# Changing a minibinder against a TnsA endonuclease domain protein

The target is a TnsA endonuclease N-terminal domain-containing protein from Phyllobacteriaceae.

Target sequence: MVDPFRRRSIRFDSGLEECVLVVLITLPETLDICEQQKAEYIQHGEKRKHYYDFVQRQASGRIAYAVKYEEDVDDDLRETLRLTSEQQGDRFADEFRILTEKDLTLTQIANAREILAYASDFDFEGQALVTAALQGLPARVLLADVVRVTGLGERGRRAAVALVQKGLLKVPANVRLADNALLVNRAAHEGRC

Starting binder: QELSPYEEAREAYIEYYKDYYAGDPPALKAFEKELEEMDEDELADKVFEYLGYSPNSIYFKKNKQGKVVQYGGGLTAAQYSPEERELLRQ

The two are predicted to dock like this:
């Protein structure tokens, strides 16, 4: 998967890993993400290793993700996470998480895919024009109204959706990005005359 | 008075949908009635859905005593951090 925000390709091995990855790279809190990160640990006196599918860096710390279908989550996996958390600790990640298909919704995945696709336009001029327009709009605004105010048509829609990754526009996790989506406008200015 | 992280998220959820329905008075009235009829657990579920937060996701993290503890894997908030418990309350 090409990550346009970190300017690198990131590998994945399954369809579930792909879904997790597209959601993680499009989150505004993701500062960095690396795949297939090895944690070494001792279990029953033997040296063992575990490859976490992703390690995400946020301002608050790092999160290591083991991606599994729920039916494949067992006590051995939980013990592996516990041991790597104890023995690698803060050097590797601050939190060690199992993600399954039960932790993602089709809405989150679909929104993330659209954000990725439109950010890959690299339309920084369009994004700057939308950002300027957002300063004059209310704290909650329809995507259609953002597009209309910019006068940029489809270019404006694509730029506005890309700005979700920047954190300037927020869509609730259960709301599909569409013209009737009510967005939270983080660029809004109160009391400006 | 200071709002807990959950109370802030709950207010954000309520404000969001009040604005969403503002142009449709019958829908707004129906939403306000639904808020009055939901118990705290039902409302919390809606708030977490709005946030995209999965309370059942299993994770390991050090507690304040420096001990690695398992969180998630159930409907209770018994092993969540104080900040997470505020978000996952009831």
């Amino acid at each position: 998967m090409v990550d346009p925000f970190r300017r690198r390709s990131i590998r994945f091995d399954s369809g579930l890993e792909e879904c997790v990855l597209v959601v993680l790279i499009t989150l505004p809190e993701t500062l960095d993400i690396c795949e297939q990160q090895k944690a070494e640990y001792i279990q029953h006196g033997e040296k063992r290793k575990h490859y976490y599918d992703f390690v995400q860096r946020q301002a608050s710390g790092r999160i290591a993700y083991a991606v599994k279908y729920e039916e494949d989550v067992d006590d051995d996996l939980r013990e592996t996470l516990r041991l790597t958390s104890e023995q690698q600790g803060d050097r590797f990640a601050d939190e060690f998480r199992i993600l399954t298909e039960k932790d993602l919704t089709l809405t989150q995945i679909a929104n993330a895919r659209e954000i990725l696709a439109y950010a890959s336009d690299f339309d920084f001029e369009g994004q700057a024009l939308v950002t300027a327009a957002l300063q004059g709009l209310p704290a909650r605004v329809l995507l259609a109204d953002v597009v209309r105010v910019t006068g940029l048509g489809e270019r404006g829609r694509r730029a506005a959706v890309a700005l979700v990754q920047k954190g300037l526009l927020k869509v609730p996790a259960n709301v599909r990005l569409a013209d009737n989506a009510l967005l939270v406008n983080r660029a809004a200015h109160e009391g400006r005359c | 008075q200071e709002l807990s992280p959950y109370e802030e998220a709950r207010e954000a959820y309520i404000e969001y949908y009040k604005d969403y329905y503002a142009g449709d008075p019958p829908a707004l009235k129906a939403f306000e009635k639904e808020l009055e009829e939901m118990d705290e657990d039902e409302l919390a579920d809606k708030v977490f859905e709005y946030l995209g937060y999965s309370p059942n996701s299993i994770y390991f993290k050090k507690n304040k005593q420096g001990k690695v503890v398992q969180y998630g894997g159930g409907l209770t908030a018994a092993q969540y951090s104080p900040e997470e418990r505020e978000l996952l309350r009831q």

Every structure and effect described here is a computed prediction, not a measurement.

## Round 1

Q: Are the binder changes E to K at position 15 and Y to K at position 16 deleterious to binding?

A: Yes, predicted binding falls sharply, and the starting binder remains the incumbent. In its first helix, E15 forms a salt bridge with target R140, while Y16 lies against target P172, V175 and L182 and hydrogen-bonds to the L182 backbone. The variant cannot be placed reliably, perhaps because lysine suits that nonpolar patch poorly.

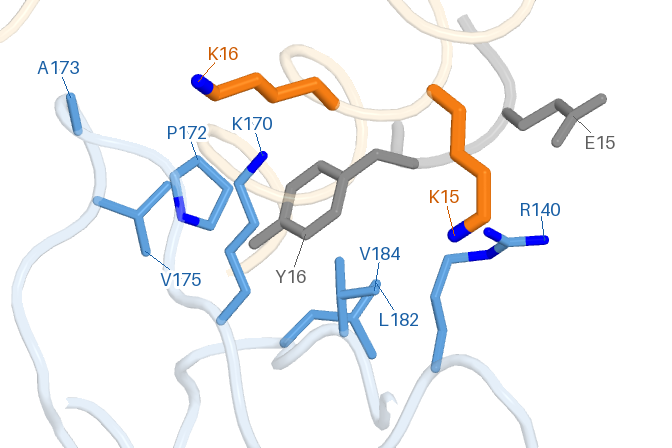
Lysines at positions 15 and 16, overlaid on the earlier pose near target R140, P172 and L182, with old side chains gray, new ones orange and target residues blue. Here and below, any dashes link polar atoms that lie close in one sampled model; the discussion ignores those that don't recur across predictions.

## Round 2

Q: True or false: Y to S at position 50 with Y to H at position 59 would cost some binding.

A: True; the predicted loss is large, and the incumbent stays. Binder Y50 rests on target P172 and shares a backbone hydrogen bond with target A173; binder Y59 lies against target E95 and R97. No dependable complex emerges, possibly because smaller side chains cover these surfaces less well.

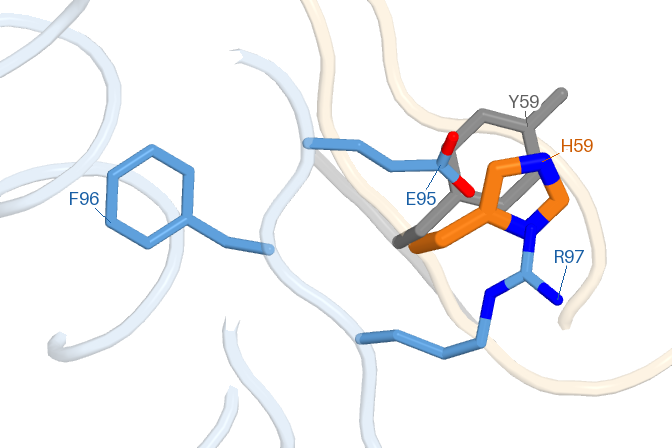
Y to H at position 59, beside target E95, F96 and R97.

## Round 3

Q: Does Y to D at position 59 with F to W at position 60 weaken binding?

A: Yes, greatly in the prediction, so neither is kept. Binder F60 nestles against target R78, L81 and R82, its backbone pairing with target F96. The variant's placement is uncertain: tryptophan may crowd this site, or binder D59 may repel target E95.

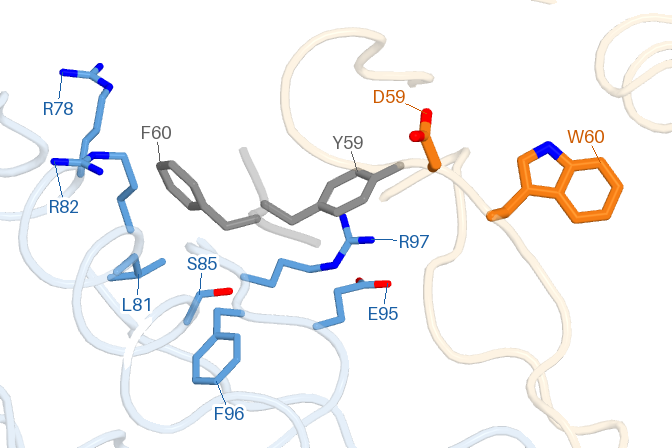
Aspartate 59 and tryptophan 60, overlaid on the earlier pose near target L81, R82 and E95.

## Round 4

Q: Is A to E at position 12 with S to T at position 57 deleterious?

A: No; it is predicted to be highly advantageous and becomes the incumbent. Binder A12 has no steady partner, whereas E12 touches target K170 and V184 and forms salt bridges with K170 and R186. Binder position 57 trades a hydrogen bond to target R97 for backbone and side-chain bonds to target D103. Either change could drive the gain.

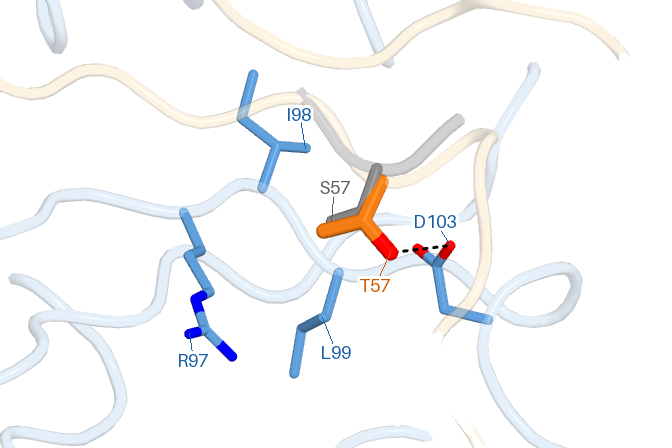
S to T at position 57, beside target R97, L99 and D103.

## Round 5

Q: True or false: E to Q at position 15 with E to T at position 49 would cost some binding.

A: False; predicted binding is retained, and the incumbent stands. Binder Q15 still touches target R140 without the salt bridge, and binder T49 meets target N174 as glutamate does. Neither negative charge seems essential.

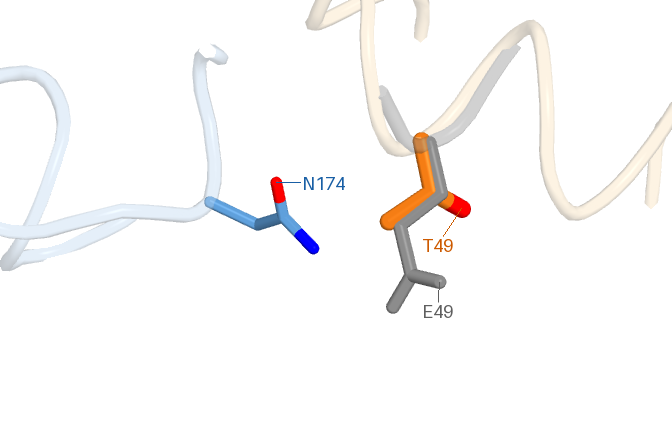
E to T at position 49, beside target N174.

## Round 6

Q: Does F to D at position 60 with L to F at position 87 weaken binding?

A: Yes, modelled binding drops steeply, and both are discarded. Binder D60 loses the ring's contacts, while position 87 has no steady partner either way. The binder shifts, breaking its I58 backbone bond to target I98 and its E12 packing against target K170 and V184. A short, charged side chain probably suits the site around target L81 poorly.

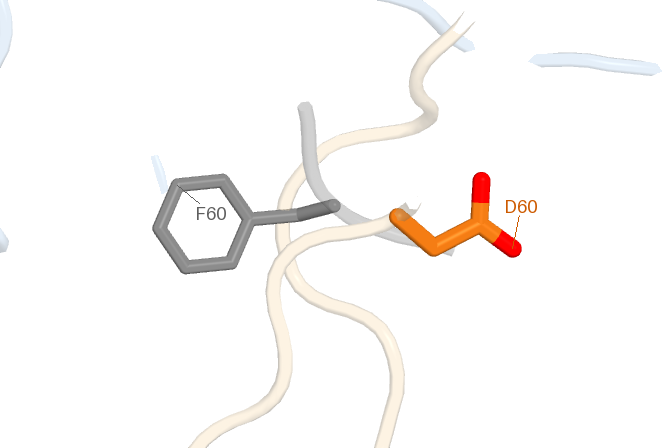
F to D at position 60, with the old binder overlaid on the new pose and no target residue near enough to draw.

## Round 7

Q: Is Y to V at position 50 with T to R at position 57 deleterious?

A: Yes, severely so in the prediction, leaving the incumbent in place. No convincing arrangement is found. Valine may be too short to cover target P172, and arginine may disturb the binder loop's hydrogen bonds to target D103.

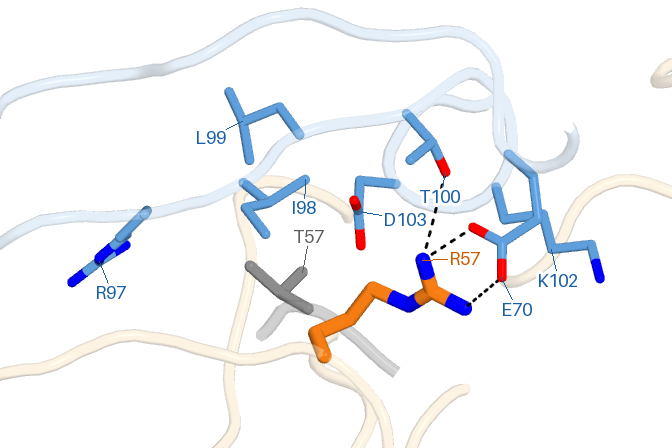
T to R at position 57, near target R97, K102 and D103.

## Round 8

Q: True or false: E to Q at position 12 with L to R at position 51 would cost some binding.

A: True; much predicted binding is lost, and neither is kept. The variant has no trustworthy placement. Glutamine cannot preserve the salt bridges to target K170 and R186. Binder L51 only grazes target K170 and A173, but arginine there might be repelled by that lysine.

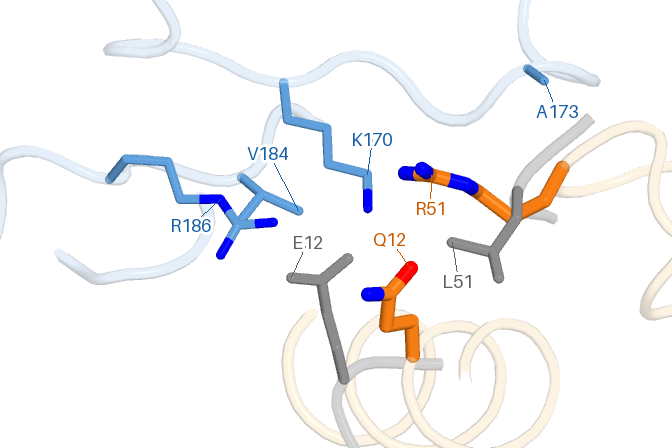
Glutamine 12 and arginine 51, overlaid on the earlier pose near target K170, A173 and R186.

## Round 9

Q: Does P to E at position 26 with R to L at position 89 weaken binding?

A: No, it strengthens predicted binding and gives a new incumbent. Neither position steadily touches the target, before or after. Elsewhere, binder N56 gains contact with target K102, and binder T57 with target L99, so the effect may be indirect.

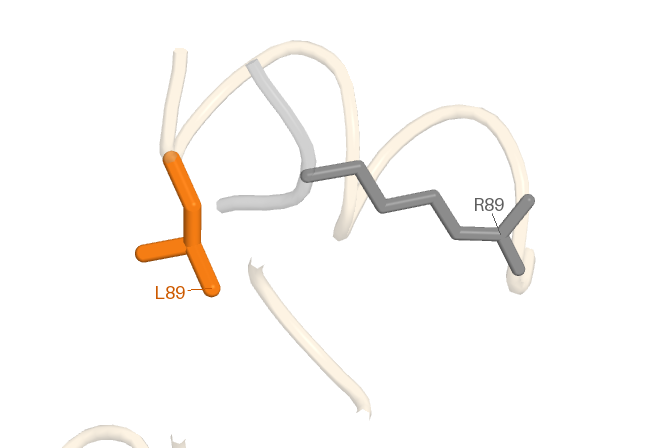
R to L at position 89, with the old binder overlaid on the new pose and no target residue near enough to draw.

## Round 10

Q: Is L to Y at position 51 with N to H at position 56 deleterious?

A: Yes, computed binding is far weaker, and the incumbent holds. With no reliable complex, explanations are tentative: tyrosine may be too bulky beside target K170 and A173, or histidine may fit poorly against target K102.

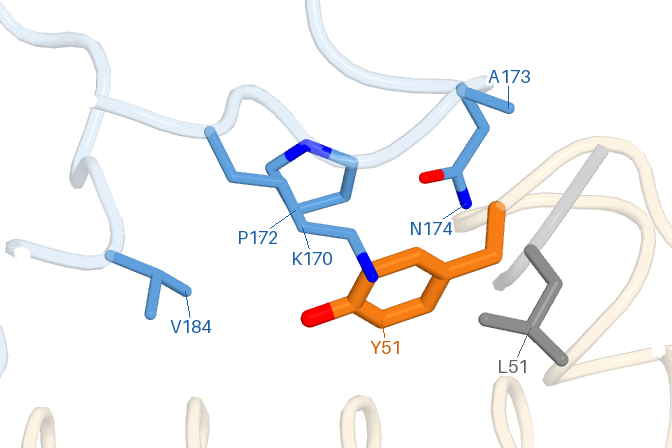
L to Y at position 51, overlaid on the earlier pose near target K170 and A173.

## Round 11

Q: True or false: E to Q at position 12 with Y to I at position 16 would cost some binding.

A: True; a large loss is predicted, and both are dropped. The binder's position becomes uncertain. Glutamine removes the charge facing target K170 and R186, while isoleucine lacks the ring and hydroxyl that engage target P172, L182 and V184. Either loss could be responsible.

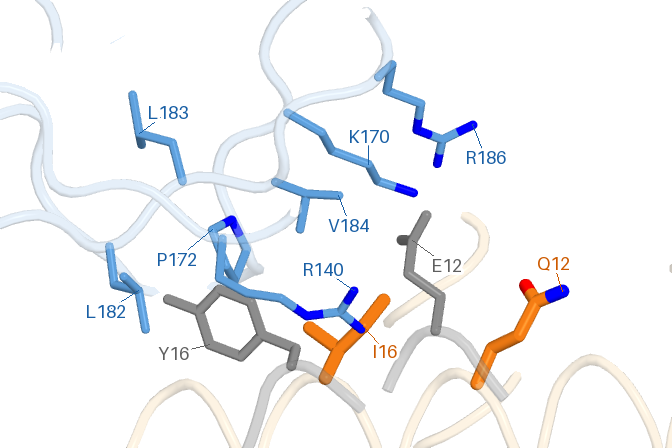
Glutamine 12 and isoleucine 16, near target K170, L182 and R186.

## Round 12

Q: Does L to K at position 3 with E to A at position 15 weaken binding?

A: No, predicted binding looks unaffected, and the incumbent stays. Binder position 3 has no lasting contact either way. Binder A15 only brushes target R140, again suggesting that this salt bridge is dispensable.

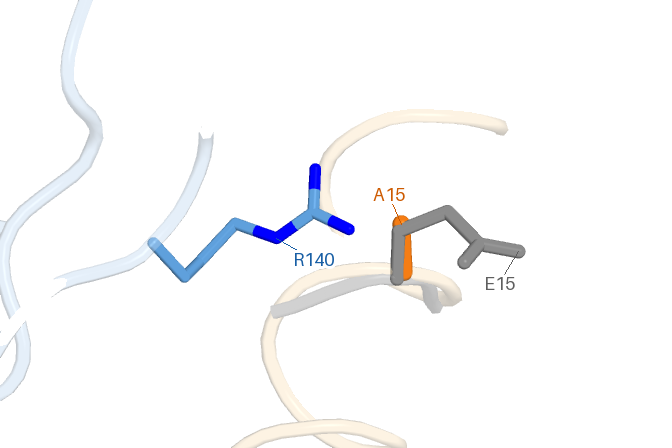
E to A at position 15, beside target R140.

## Round 13

Q: Is L to P at position 3 with E to K at position 15 deleterious?

A: No, it is predicted to be neutral and is not adopted. Binder P3 finds no steady partner, and binder K15 merely skims target R140. Tolerance of this charge reversal points to position 16 as the likelier problem in round 1, although the background differs.

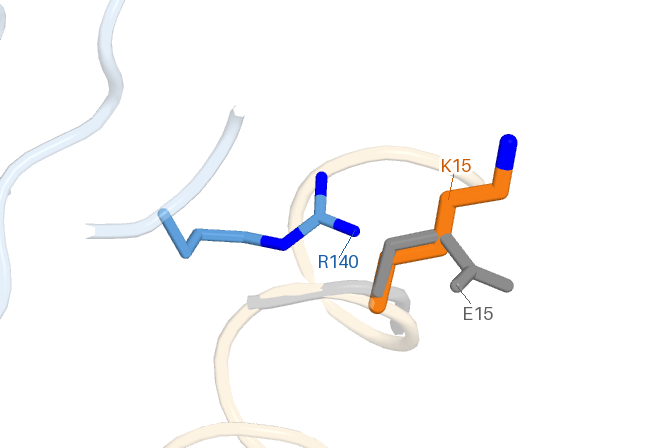
E to K at position 15, beside target R140.

## Round 14

Q: True or false: F to H at position 60 with Q to N at position 90 would cost some binding.

A: True; modelled binding declines, so the incumbent remains. The binder shifts, and its H60 keeps target L81, R82 and F96 and hydrogen-bonds to target S85, but loses target R78. Binder position 90 gives up a faint contact with target S60. The new hydrogen bond may not compensate for a smaller, more polar ring.

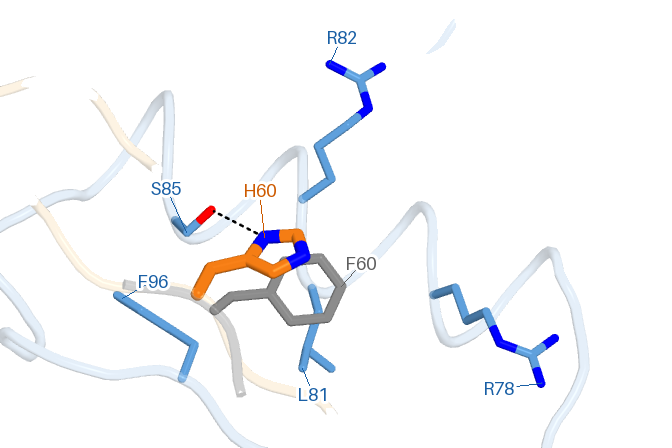
F to H at position 60, beside target R78, L81, R82 and S85.

## Round 15

Q: Does N to Y at position 56 with K to R at position 61 weaken binding?

A: No, expected binding is about the same, and the incumbent stands. Binder Y56 still meets target K102, and binder R61 preserves the salt bridge to target E95. Since position 56 accepts a large ring, position 51 becomes the stronger suspect in round 10.

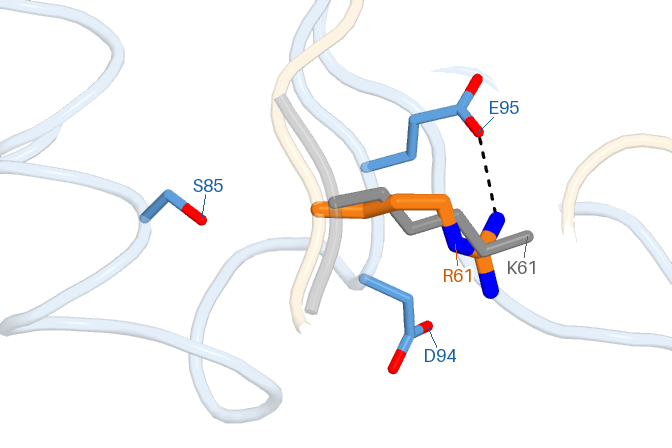
K to R at position 61, near target S85, D94 and E95.

## Round 16

Q: Is E to K at position 15 with F to Y at position 60 deleterious?

A: No, the predicted effect is neutral, and the incumbent is unchanged. Binder K15 touches target R140 without a salt bridge. Binder Y60 keeps the contacts with target R78, L81, R82 and F96, presumably because it shares phenylalanine's six-membered ring.

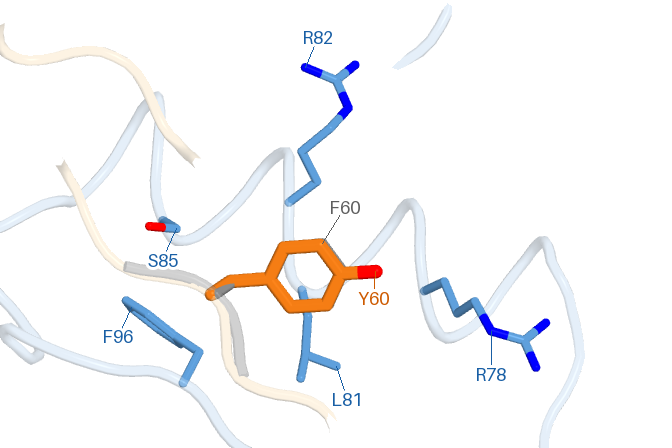
F to Y at position 60, beside target R78, L81 and R82.

## Round 17

Q: True or false: Q to P at position 70 with Q to E at position 79 would cost some binding.

A: True; predicted binding weakens, and neither is kept. Binder position 70 loses a light touch on target R78, and position 79 has no steady contact either way. Proline, lacking a backbone amide hydrogen, may disturb the binder's second strand, outweighing a new hydrogen bond from binder N56 to the target K102 backbone.

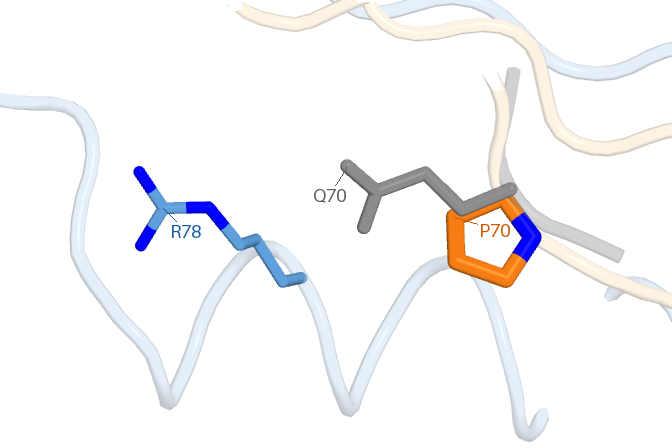
Q to P at position 70, near target R78.

## Round 18

Q: Does E to Q at position 49 with A to F at position 77 weaken binding?

A: No, it strengthens predicted binding, and both are kept. Binder E49 only grazes target A173 in the incumbent, whereas Q49 settles against target N174. Binder position 77 has no stable contact either way, so glutamine offers the more visible explanation, though its effect is not isolated.

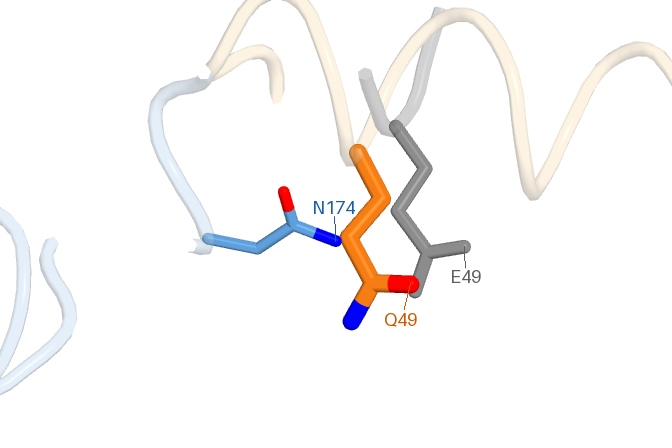
E to Q at position 49, beside target N174.

## What the target wants

The best design comes from round 18 and also carries the changes from rounds 4 and 9. It is predicted to bind far better than the start, with a confidently modelled interface.

Final binder: QELSPYEEAREEYIEYYKDYYAGDPEALKAFEKELEEMDEDELADKVFQYLGYSPNTIYFKKNKQGKVVQYGGGLTFAQYSPEERELLLQ

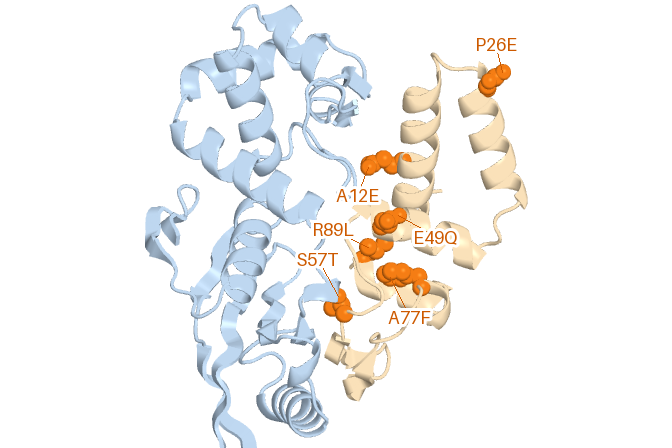
The final complex, with the target pale blue, the binder pale orange and side chains that differ from the start as orange spheres.

The predictions favor a binder strand whose positions 58 and 60 pair with the target backbone at I98 and F96, with phenylalanine or tyrosine at 60. They also favor glutamate at 12 facing target K170 and R186, tyrosines at 16 and 50 around target P172, and a small hydroxyl-bearing residue, preferably threonine, at 57 near target D103. Binder position 15 is permissive, and 61 accepts lysine or arginine opposite target E95.

Because the changes come in pairs, these preferences are inferences. The predictions argue against aspartate, histidine or tryptophan at binder position 60, replacing the tyrosines at 16, 50 or 59, neutralizing 12, adding bulk at 51, arginine at 57, and proline at 70.